How a small helical binder meets a helix-turn-helix regulator

The target is an HTH-type transcriptional regulator from Aciduliprofundum, and the chain used here may be only one domain of it. The binder is a 75-residue minibinder built mainly from two helices. The site poses a mixed chemical problem. Its middle is greasy, lined by leucine, isoleucine, valine and phenylalanine side chains, while charged residues and tyrosines sit among and around them. A binder must cover the greasy part with apolar side chains, yet also satisfy the charges and the polar groups. Every structure and every outcome below was computed from a model's interface score; nothing was measured in the laboratory.

Target sequence: MKFEKDGFTKIRESMATIFTKAGLGHMDANVLSELLIWDRYMDVEEIGRSLNYSISGVTGSLHRLMRMHLVIRKKMGKKYFYSSESDILSVFIRLVQEIYEHDLPRLQRIVDEERELLKETEKNAVDELYVKLSRAKEYLGALIEILEDYKKGGELNDKNSANCG

Starting binder sequence: SSERLLRALKDFLELLLQINNLFSFAIFAIASSGGGDDESSEHYMRKLMRMQKKLKKDIRELAREVEEEEKKAKK

The predicted pose of the binder on its target:
């Protein structure tokens, strides 16, 4: 596709923004997004050229991503090559689960604290926050469920579920 | 106080905007992997789009609430 470079840049940047908001550092978010977009093995020099990062920076980023089980490495000849551990959908599901398991409970605690500190005249506003939090849980739960159902349909074609443990 | 409420509303708006981005990427991911023409892919994309429509309504409502609380905080 002749226009893939410009289109993939916007997609890469949007994906990296999501990863950054999920807690990845800026460089780690961009490196992971690059590997997911191209869905192939890349060496450190290629990643650095594509993203305009130093070799030492990319190497550090890949090491961190490997500890998080988001990137895998293999040796081809005398060089190491890197790819995302899972396909784009599986990585995406894991990031959504992180928000569901960590970000939502953190917001729940904040709302609980505000309720304890608010006067009776402000109680309706807090009750509305609880309703909105419940809806956010529903949106994320449904997103996870829909994506997992879709992935299972594709896995009947000999795809292995990723060992994400 | 209204300062604590405003911070909570802003944090929640940021979360809903993040969730909206996740829905957009989920739809993109399904379209890319299944070609978008597959009946199964279309089914899941429609479910996500319906939910995203509801989410966008909640985002608009919360954005208006944040604006109203910001006006109160300035007074």
């Amino acid at each position: 596709m002749k226009f893939e470079k410009d289109g993939f840049t916007k997609i890469r940047e949007s994906m990296a923004t999501i990863f950054t908001k999920a807690g990845l550092g800026h460089m780690d978010a961009n490196v992971l997004s690059e590997l997911l977009i191209w869905d192939r093995y890349m060496d450190v020099e290629e990643i650095g050229r594509s993203l305009n990062y130093s070799i030492s920076g990319v190497t550090g980023s890949l090491h961190r991503l490997m500890r998080m089980h988001l990137v895998i490495r293999k040796k081809m000849g005398k060089k190491y090559f890197y790819s995302s551990e899972s396909d784009i959908l599986s990585v995406f599901i894991r990031l959504v689960q992180e928000i569901y398991e960590h970000d939502l409970p953190r917001l729940q605690r904040i709302v609980d604290e505000e309720r304890e500190l608010l006067k009776e005249t402000e109680k309706n506003a807090v009750d509305e926050l609880y309703v909105k939090l419940s809806r956010a849980k529903e949106y994320l739960g449904a997103l996870i469920e829909i994506l997992e159902d879709y992935k299972k349909g594709g896995e009947l074609n000999d795809k292995n579920s990723a060992n994400c443990g | 106080s209204s300062e604590r409420l405003l911070r909570a509303l802003k944090d929640f708006l940021e979360l809903l905007l993040q969730i909206n981005n996740l829905f957009s990427f989920a739809i993109f991911a399904i379209a890319s992997s299944g070609g978008g023409d597959d009946e199964s892919s279309e089914h899941y994309m429609r479910k996500l789009m319906r939910m995203q429509k509801k989410l966008k309504k909640d985002i608009r409502e919360l954005a208006r609430e944040v604006e109203e609380e910001e006006k109160k905080a300035k007074k």

In the starting model, helix 1 of the binder did most of the covering. Its Phe12 lay against target Leu107, Leu129, Lys132 and Leu133, its Leu22 reached target Ile18, Phe92, Val96 and Ile99, and its Phe23 touched target Tyr139 and Leu143. Helix 2 added Tyr44, Lys47 and Leu48 around target Ile146, and Met51 and Leu55 at target Tyr139. Charge pairs framed the site: binder Arg4 with target Glu114, Glu14 with Lys21, Asp58 with Arg135, and Glu65 with Lys132. Each candidate below carries one or more mutations and is compared with the template, meaning the best design up to that point.

The first candidate combined F12Y, A29L and L48Y. In the template, Phe12 sat in the apolar patch described above, Ala29 only grazed target Leu89, and Leu48 rested on target Ile146. Predicted affinity was much lower, and the template was kept. Tyr12 still met target Leu107 and Leu133 and its side chain hydrogen-bonded to the backbone of Leu133, but it lost Leu129 and Lys132. Leu29 merely grazed target Tyr150, and Tyr48 stayed on Ile146. Placing a polar hydroxyl in a greasy patch may have cost something, though the three mutations cannot be separated.

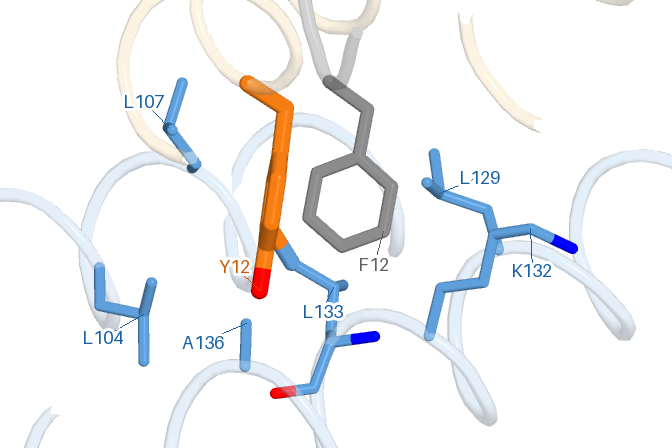
Close-up of F12Y, with the old side chain in gray, the new one in orange and target residues including Leu107, Leu129, Lys132 and Leu133 in blue. Only one of the repeated predictions is pictured each time, with dashes for its possible hydrogen bonds; the discussion ignores those that don't recur across predictions.

Next came L22I with F25S. Leu22 filled a pocket formed by target Ile18, Phe92, Val96 and Ile99, and Phe25 covered target Met15, Ile18 and Phe92. The pair was predicted to be neutral, so the template did not change. Ile22 exchanged Ile99 for target Leu143, while Ser25 kept only Phe92. Isoleucine is as greasy as leucine, which may explain why position 22 took it easily; nearby, binder Leu15 also picked up target Ile99 and Asp103.

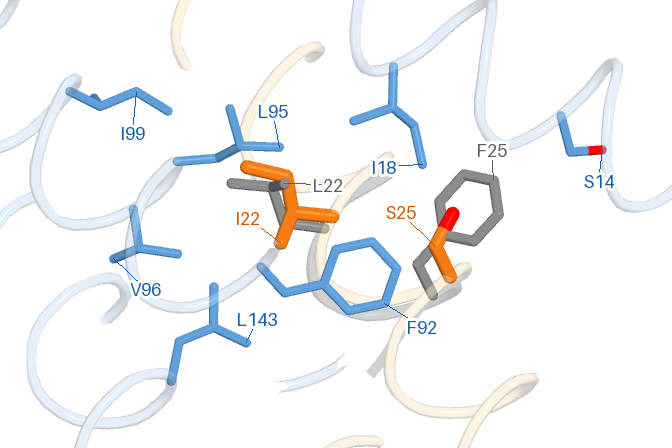
Close-up of L22I and F25S near target Ile18, Phe92, Val96 and Ile99.

The third candidate carried L9Q and L22A. Leu9 lay on target Leu129, and Leu22 occupied the same pocket as before. The calculation rated the candidate about level with the template, which stayed in place. Gln9 held on to Leu129, but Ala22 kept only Phe92. The loss of so much side chain at position 22 would be expected to hurt, and the contacts do not clearly show why it did not, although Leu15 again gained target Ile99 and Asp103.

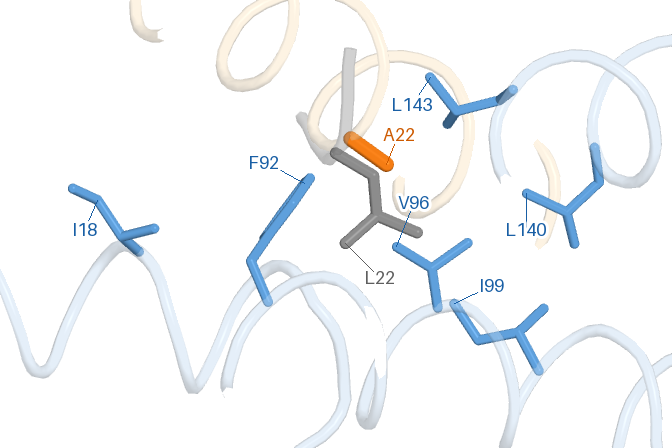
Close-up of L22A near target Ile18, Phe92, Val96 and Ile99.

L15A, L22I and F28V were then tried together. Leu15 rested on target Leu107, Leu22 sat in its pocket, and Phe28 touched target Ile11. This combination was disfavored by the calculation, and the template was retained. Ala15 and Val28 made no lasting contact with the target, whereas Ile22 kept Ile18, Phe92 and Val96. Since L22I had been tolerated alongside F25S, the lost apolar contact at positions 15 and 28 is the likelier cause, without showing which of the two mattered.

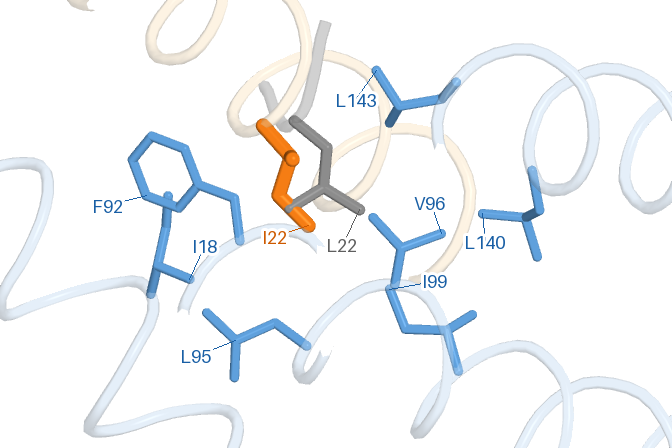
Close-up of L22I near target Ile18, Phe92, Val96 and Leu143.

Another candidate paired Q18R with F25D. Gln18 touched target Lys21 and Ile99, and its side chain hydrogen-bonded to the backbone of Lys21; Phe25 covered Met15, Ile18 and Phe92. The two mutations were predicted to be tolerated, with no real change in affinity, and were not carried forward. Arg18 formed a salt bridge with target Asp103 and kept Ile99, while Asp25 touched only Phe92. The new charge pair may have offset the lost greasy contact.

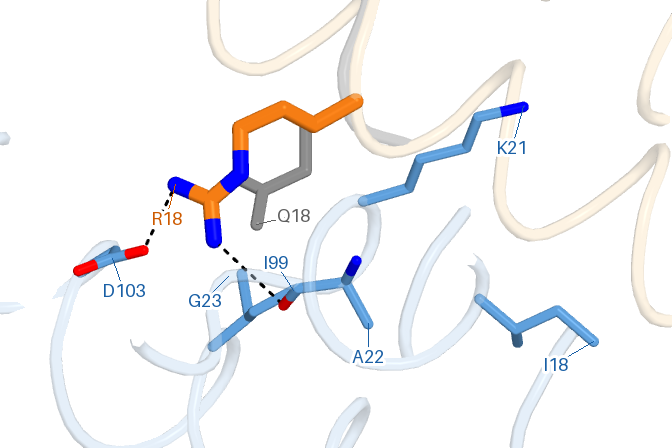
Close-up of Q18R near target Lys21, Ile99 and Asp103.

Q18E and A26W followed. Gln18 had the contacts just described, and the small Ala26 nestled between helix 1 and target Phe92 and Leu147. Predicted affinity was far lower, and the template remained. The whole binder settled in a shifted position. Glu18 now met target Ser14, Thr17 and Ile18, and Trp26 lay on target Ile88, Leu89 and Phe92. A bulky tryptophan may not fit where alanine did, but Q18E changed at the same time and could share the blame.

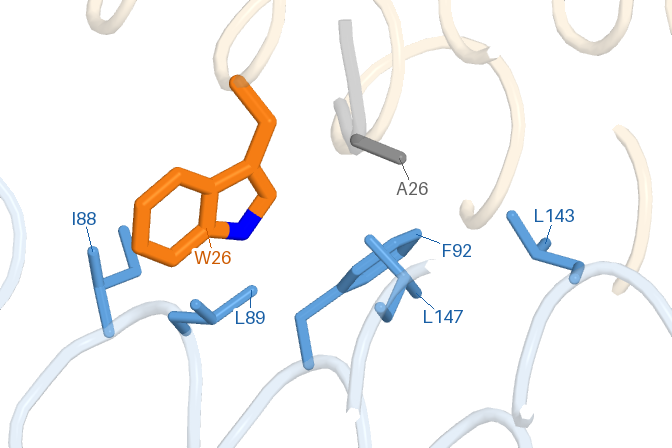
Close-up of A26W near target Ile88, Leu89, Phe92 and Leu147.

On helix 2, M51V and K54A were joined by E67A. Met51 touched target Tyr139 and Ala142, Lys54 just brushed Tyr139, and Glu67 had no stable partner. Predicted affinity was essentially unchanged, so the template stood. Val51 kept Tyr139 but gave up Ala142; Ala54 still brushed Tyr139, and Ala67 remained free of the target. A shorter apolar side chain at position 51 apparently covers the tyrosine well enough.

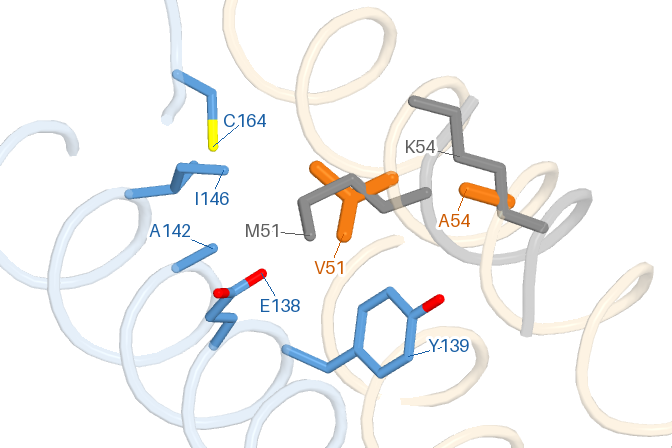
Close-up of M51V and K54A near target Tyr139, Ala142 and Ile146.

The next candidate combined L9Q, E14R and L15D. Leu9 lay on target Leu129, Glu14 formed a salt bridge with target Lys21, and Leu15 rested on target Leu107. The trio was predicted to be deleterious, and the template was kept. Gln9 and Asp15 only skimmed their old partners, and Arg14 found no lasting contact. A charged aspartate facing a leucine is a plausible burden, and losing the Glu14 salt bridge may have added to it; the candidate does not separate them.

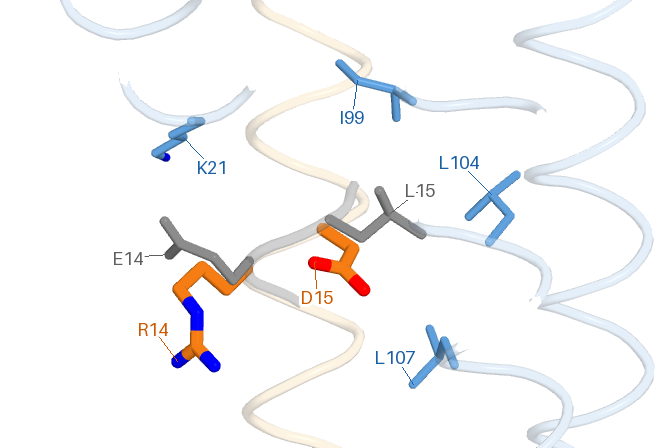
Close-up of L15D and E14R near target Lys21, Ile99 and Leu107.

L5I, E14Q and M51I were tested as a set. Leu5 touched target Ala125, Glu14 paired with target Lys21, and Met51 covered Tyr139 and Ala142. The calculation saw no meaningful difference, and the template went on unaltered. Ile5 only grazed target Leu118 and Ala125, Gln14 lost the salt bridge, and Ile51 kept Tyr139. Binder Ala8 gained Leu129 and Leu9 gained Lys132, which may have made up for the losses.

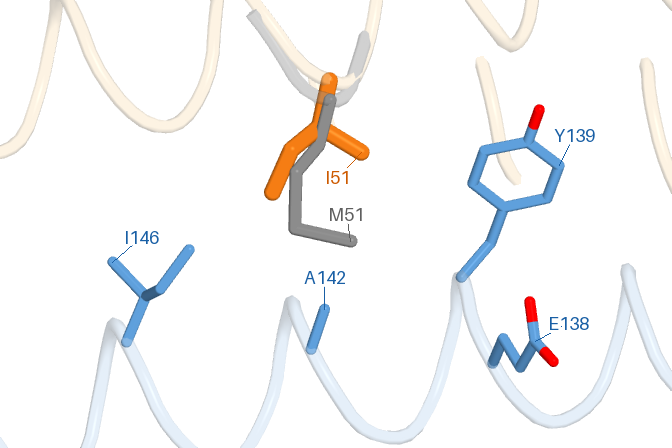
Close-up of M51I near target Tyr139, Ala142 and Ile146.

Y44E and E65D came next. Tyr44 lay across target Ile146, Asp149 and Tyr150. Glu65 paired with target Lys132 but also sat near the like-charged Glu128. Together the mutations were predicted to be neutral, and neither was adopted. Glu44 kept only Ile146, and Asp65 made no stable contact. A glutamate would not be expected to welcome a neighboring aspartate, so the absence of a penalty is not explained by these contacts alone.

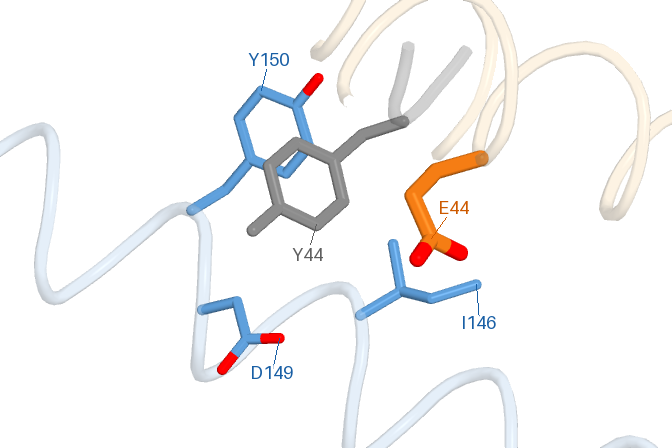
Close-up of Y44E near target Ile146, Asp149 and Tyr150.

F23Y, A29L and M51V were then combined. Phe23 touched target Tyr139 and Leu143, Ala29 grazed Leu89, and Met51 covered Tyr139 and Ala142. Predicted affinity was higher, and this candidate became the new template. Tyr23 kept both neighbors and its side chain added hydrogen bonds to the backbone of Tyr139 and Leu143. Leu29 now lay on target Ile88, Leu89 and Phe92, and Val51 kept Tyr139. Tyrosine's mix of ring and hydroxyl, and leucine's greater apolar bulk, could each have helped, but the gain belongs to the set.

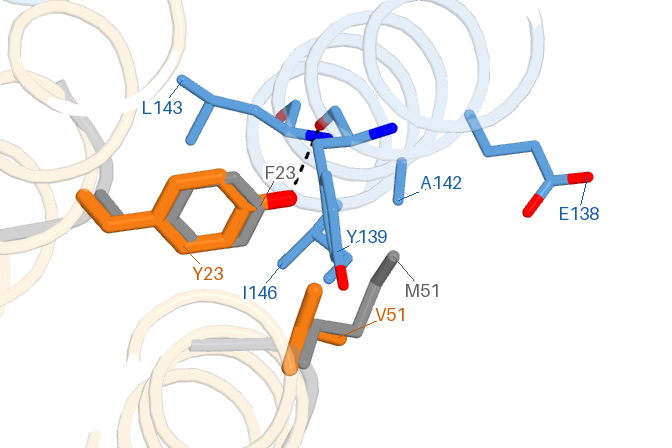
Close-up of F23Y and M51V near target Tyr139, Ala142, Leu143 and Ile146.

From this template, S2K and L62Q were introduced. Ser2 had no stable contact, and Leu62 lay against target Lys132. The pair was predicted to be tolerated without benefit, so the template was unchanged. Lys2 also found no partner, while Gln62 hydrogen-bonded to Lys132. A polar side chain can suit a lysine as well as a greasy one does, which may account for the even result.

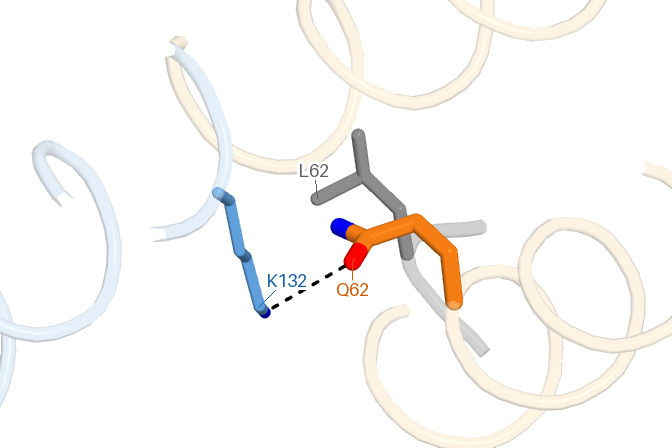
Close-up of L62Q near target Lys132.

Q18R, A26K and K47V formed the following candidate. In the current template Gln18 only skimmed target Lys21, Ala22, Ile99 and Asp103, Ala26 touched Phe92 and Leu147, and Lys47 lay along Ile146. The combination was disfavored by the calculation and was dropped. Arg18 paired with target Asp103, Lys26 kept Phe92 and Leu147, and Val47 kept Ile146. A long, charged lysine sits poorly among apolar residues, so A26K is a reasonable suspect, though not an isolated one.

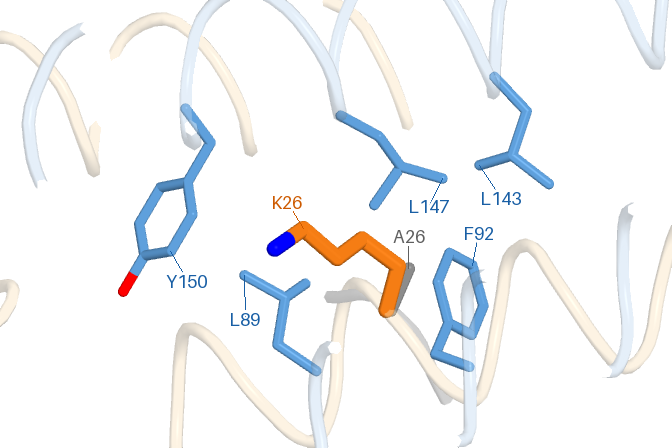
Close-up of A26K near target Phe92, Leu143 and Leu147.

The next pair was N21D and F25S. Asn21 barely met target Ile18, and Phe25 covered Met15, Ile18 and Phe92. The change was predicted to be advantageous, and both mutations passed into the template. Asp21 now lay against target Lys21, Ser25 kept Ile18 and Phe92, and binder Phe28 and Leu29 each gained Ile18. An acid beside a lysine is a favorable match of charge and may have contributed, but the two mutations were never scored separately.

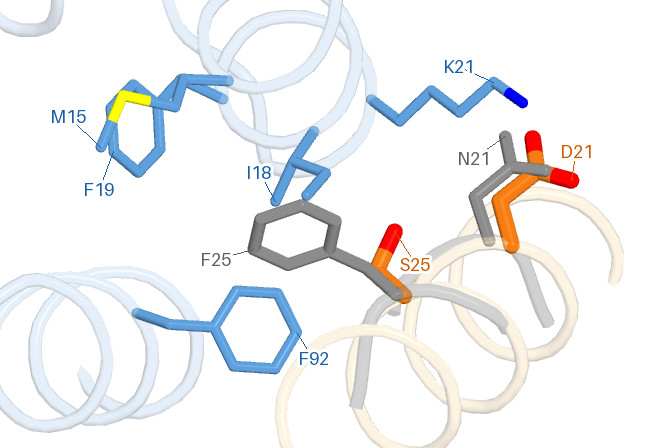
Close-up of F25S and N21D near target Met15, Ile18, Lys21 and Phe92.

Y23L and V51Y were tried on the updated template. Tyr23 touched target Tyr139 and Leu143 and hydrogen-bonded through its side chain to their backbones; Val51 covered Tyr139. Predicted affinity stayed about where it was, and the template was left alone. Leu23 kept only Leu143 and lost the hydrogen bonds, whereas Tyr51 reached Tyr139, Ala142 and Ile146. The larger aromatic surface at position 51 may have balanced what position 23 gave up.

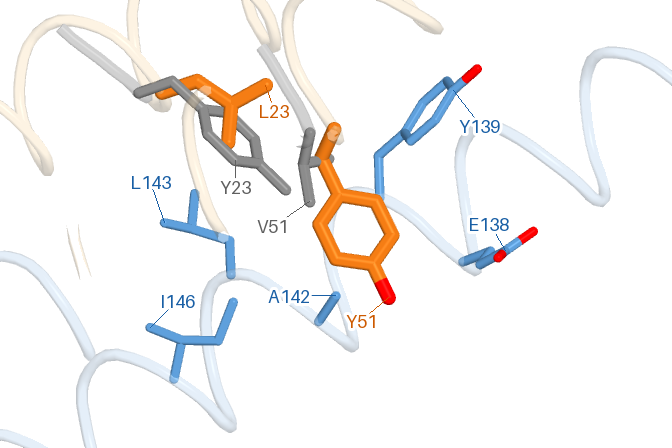
Close-up of V51Y and Y23L near target Tyr139, Ala142, Leu143 and Ile146.

K47R was next combined with D58R. Lys47 rested on target Ile146, and Asp58 formed a salt bridge with target Arg135 while also touching and hydrogen-bonding to Tyr139. The result was predicted to be neutral, and the template held. Arg47 kept Ile146 and gained a salt bridge with target Asp149, but Arg58 faced the like-charged Arg135. The new attraction may have paid for the new repulsion.

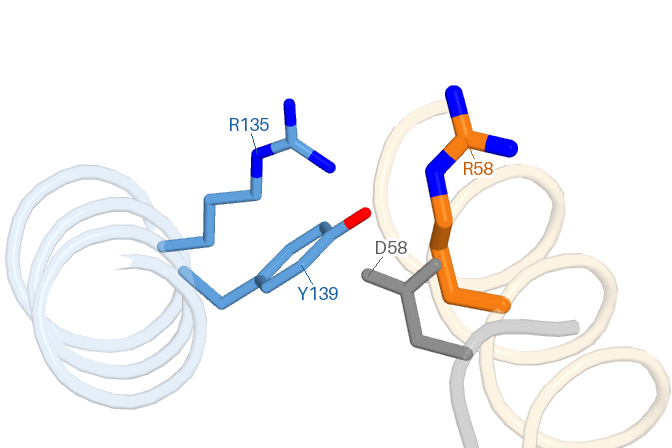
Close-up of D58R near target Arg135 and Tyr139.

A26V and D37L followed. Ala26 touched target Phe92 and Leu147, and Asp37, in the loop between the helices, had no stable contact. Predicted affinity was lower, and the template was kept. Val26 held the same two neighbors and Leu37 still touched nothing, but binder Asp21 lost target Lys21 and the side chain of Gln18 lost its hydrogen bond to that lysine's backbone. Even valine's small extra bulk may disturb this tight spot, although D37L cannot be ruled out.

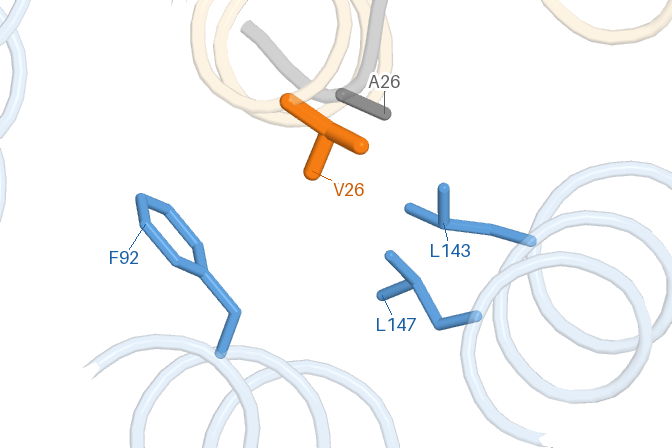
Close-up of A26V near target Phe92, Leu143 and Leu147.

F28G and K47Q were paired. Phe28 rested on target Ile18, and Lys47 on Ile146. The calculation placed the candidate level with the template, which was not replaced. Gly28 lost its contact altogether, while Gln47 kept Ile146. Phe28 had only that one steady partner, so its greasy surface may add little to the prediction.

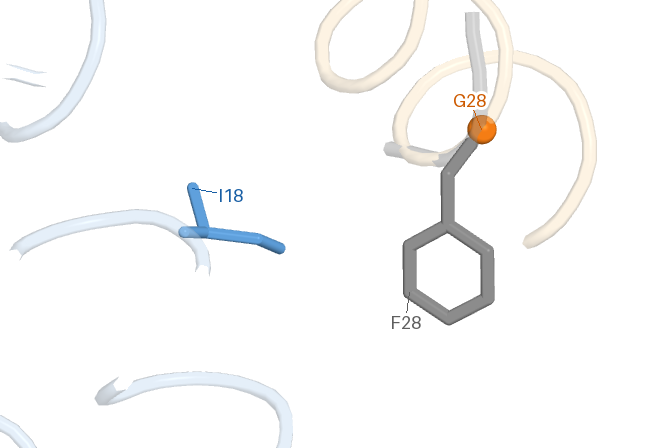
Close-up of F28G near target Ile18.

The last candidate joined D37G, V51I and E65V. Asp37 had no stable contact, Val51 covered target Tyr139, and Glu65 paired with Lys132 while sitting close to Glu128. These mutations were predicted to be tolerated, with no gain, and the template stayed as it was. Gly37 remained free, Ile51 kept Tyr139, and Val65 made no lasting contact. Removing Glu65 gives up an attraction but also a repulsion, which may be why the balance barely moved.

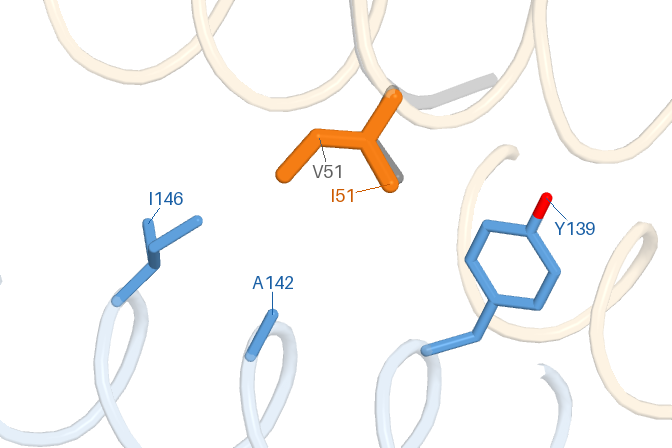
Close-up of V51I near target Tyr139, Ala142 and Ile146.

The overall best is therefore the template carrying F23Y, A29L and M51V together with N21D and F25S. Its predicted affinity is higher than that of the starting design, and the model is confident of its interface.

Final binder sequence: SSERLLRALKDFLELLLQINDLYSSAIFLIASSGGGDDESSEHYMRKLMRVQKKLKKDIRELAREVEEEEKKAKK

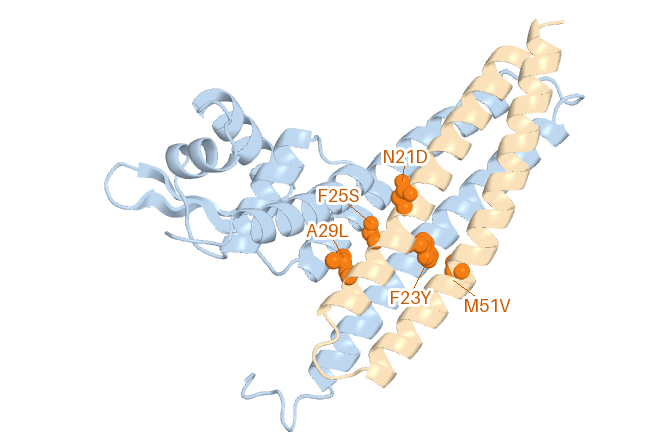
The whole final complex, with the target pale blue, the binder pale orange and the side chains that differ from the start shown as orange spheres.

What does this target want from a binder? The predictions favor a first helix that carries an apolar face. Phe12 belongs against target Leu107, Leu129 and Leu133, and a leucine at position 15 seems worth keeping at Leu107, since both candidates that replaced it scored lower, albeit with other changes present. Position 22 needs an apolar side chain but is forgiving about its size. Position 26 appears to want alanine: tryptophan, lysine and valine all appeared in candidates that lost ground, never alone.

Around that core, the predictions favor matched polarity. Tyr23 can join ring contact to hydrogen bonds with the target backbone, though leucine was tolerated there when Tyr51 came with it. An acid at position 21 suits target Lys21, and Leu29 can cover Ile88 and Phe92; both arrived in winning sets, and A29L also appeared in a losing one, so its value depends on its company. Position 25 need not be large, as serine did well and aspartate was tolerated.

On helix 2, position 51 needs something that covers target Tyr139, and valine, isoleucine, methionine and tyrosine all serve. Positions 44, 47, 58, 62 and 65 accepted changes in the combinations tried, so their contacts look useful rather than essential. The main things to avoid are bulk or charge at position 26 and the loss of apolar character at position 15, and it is prudent to leave Phe12 unchanged. Whether any of these designs truly binds remains to be tested.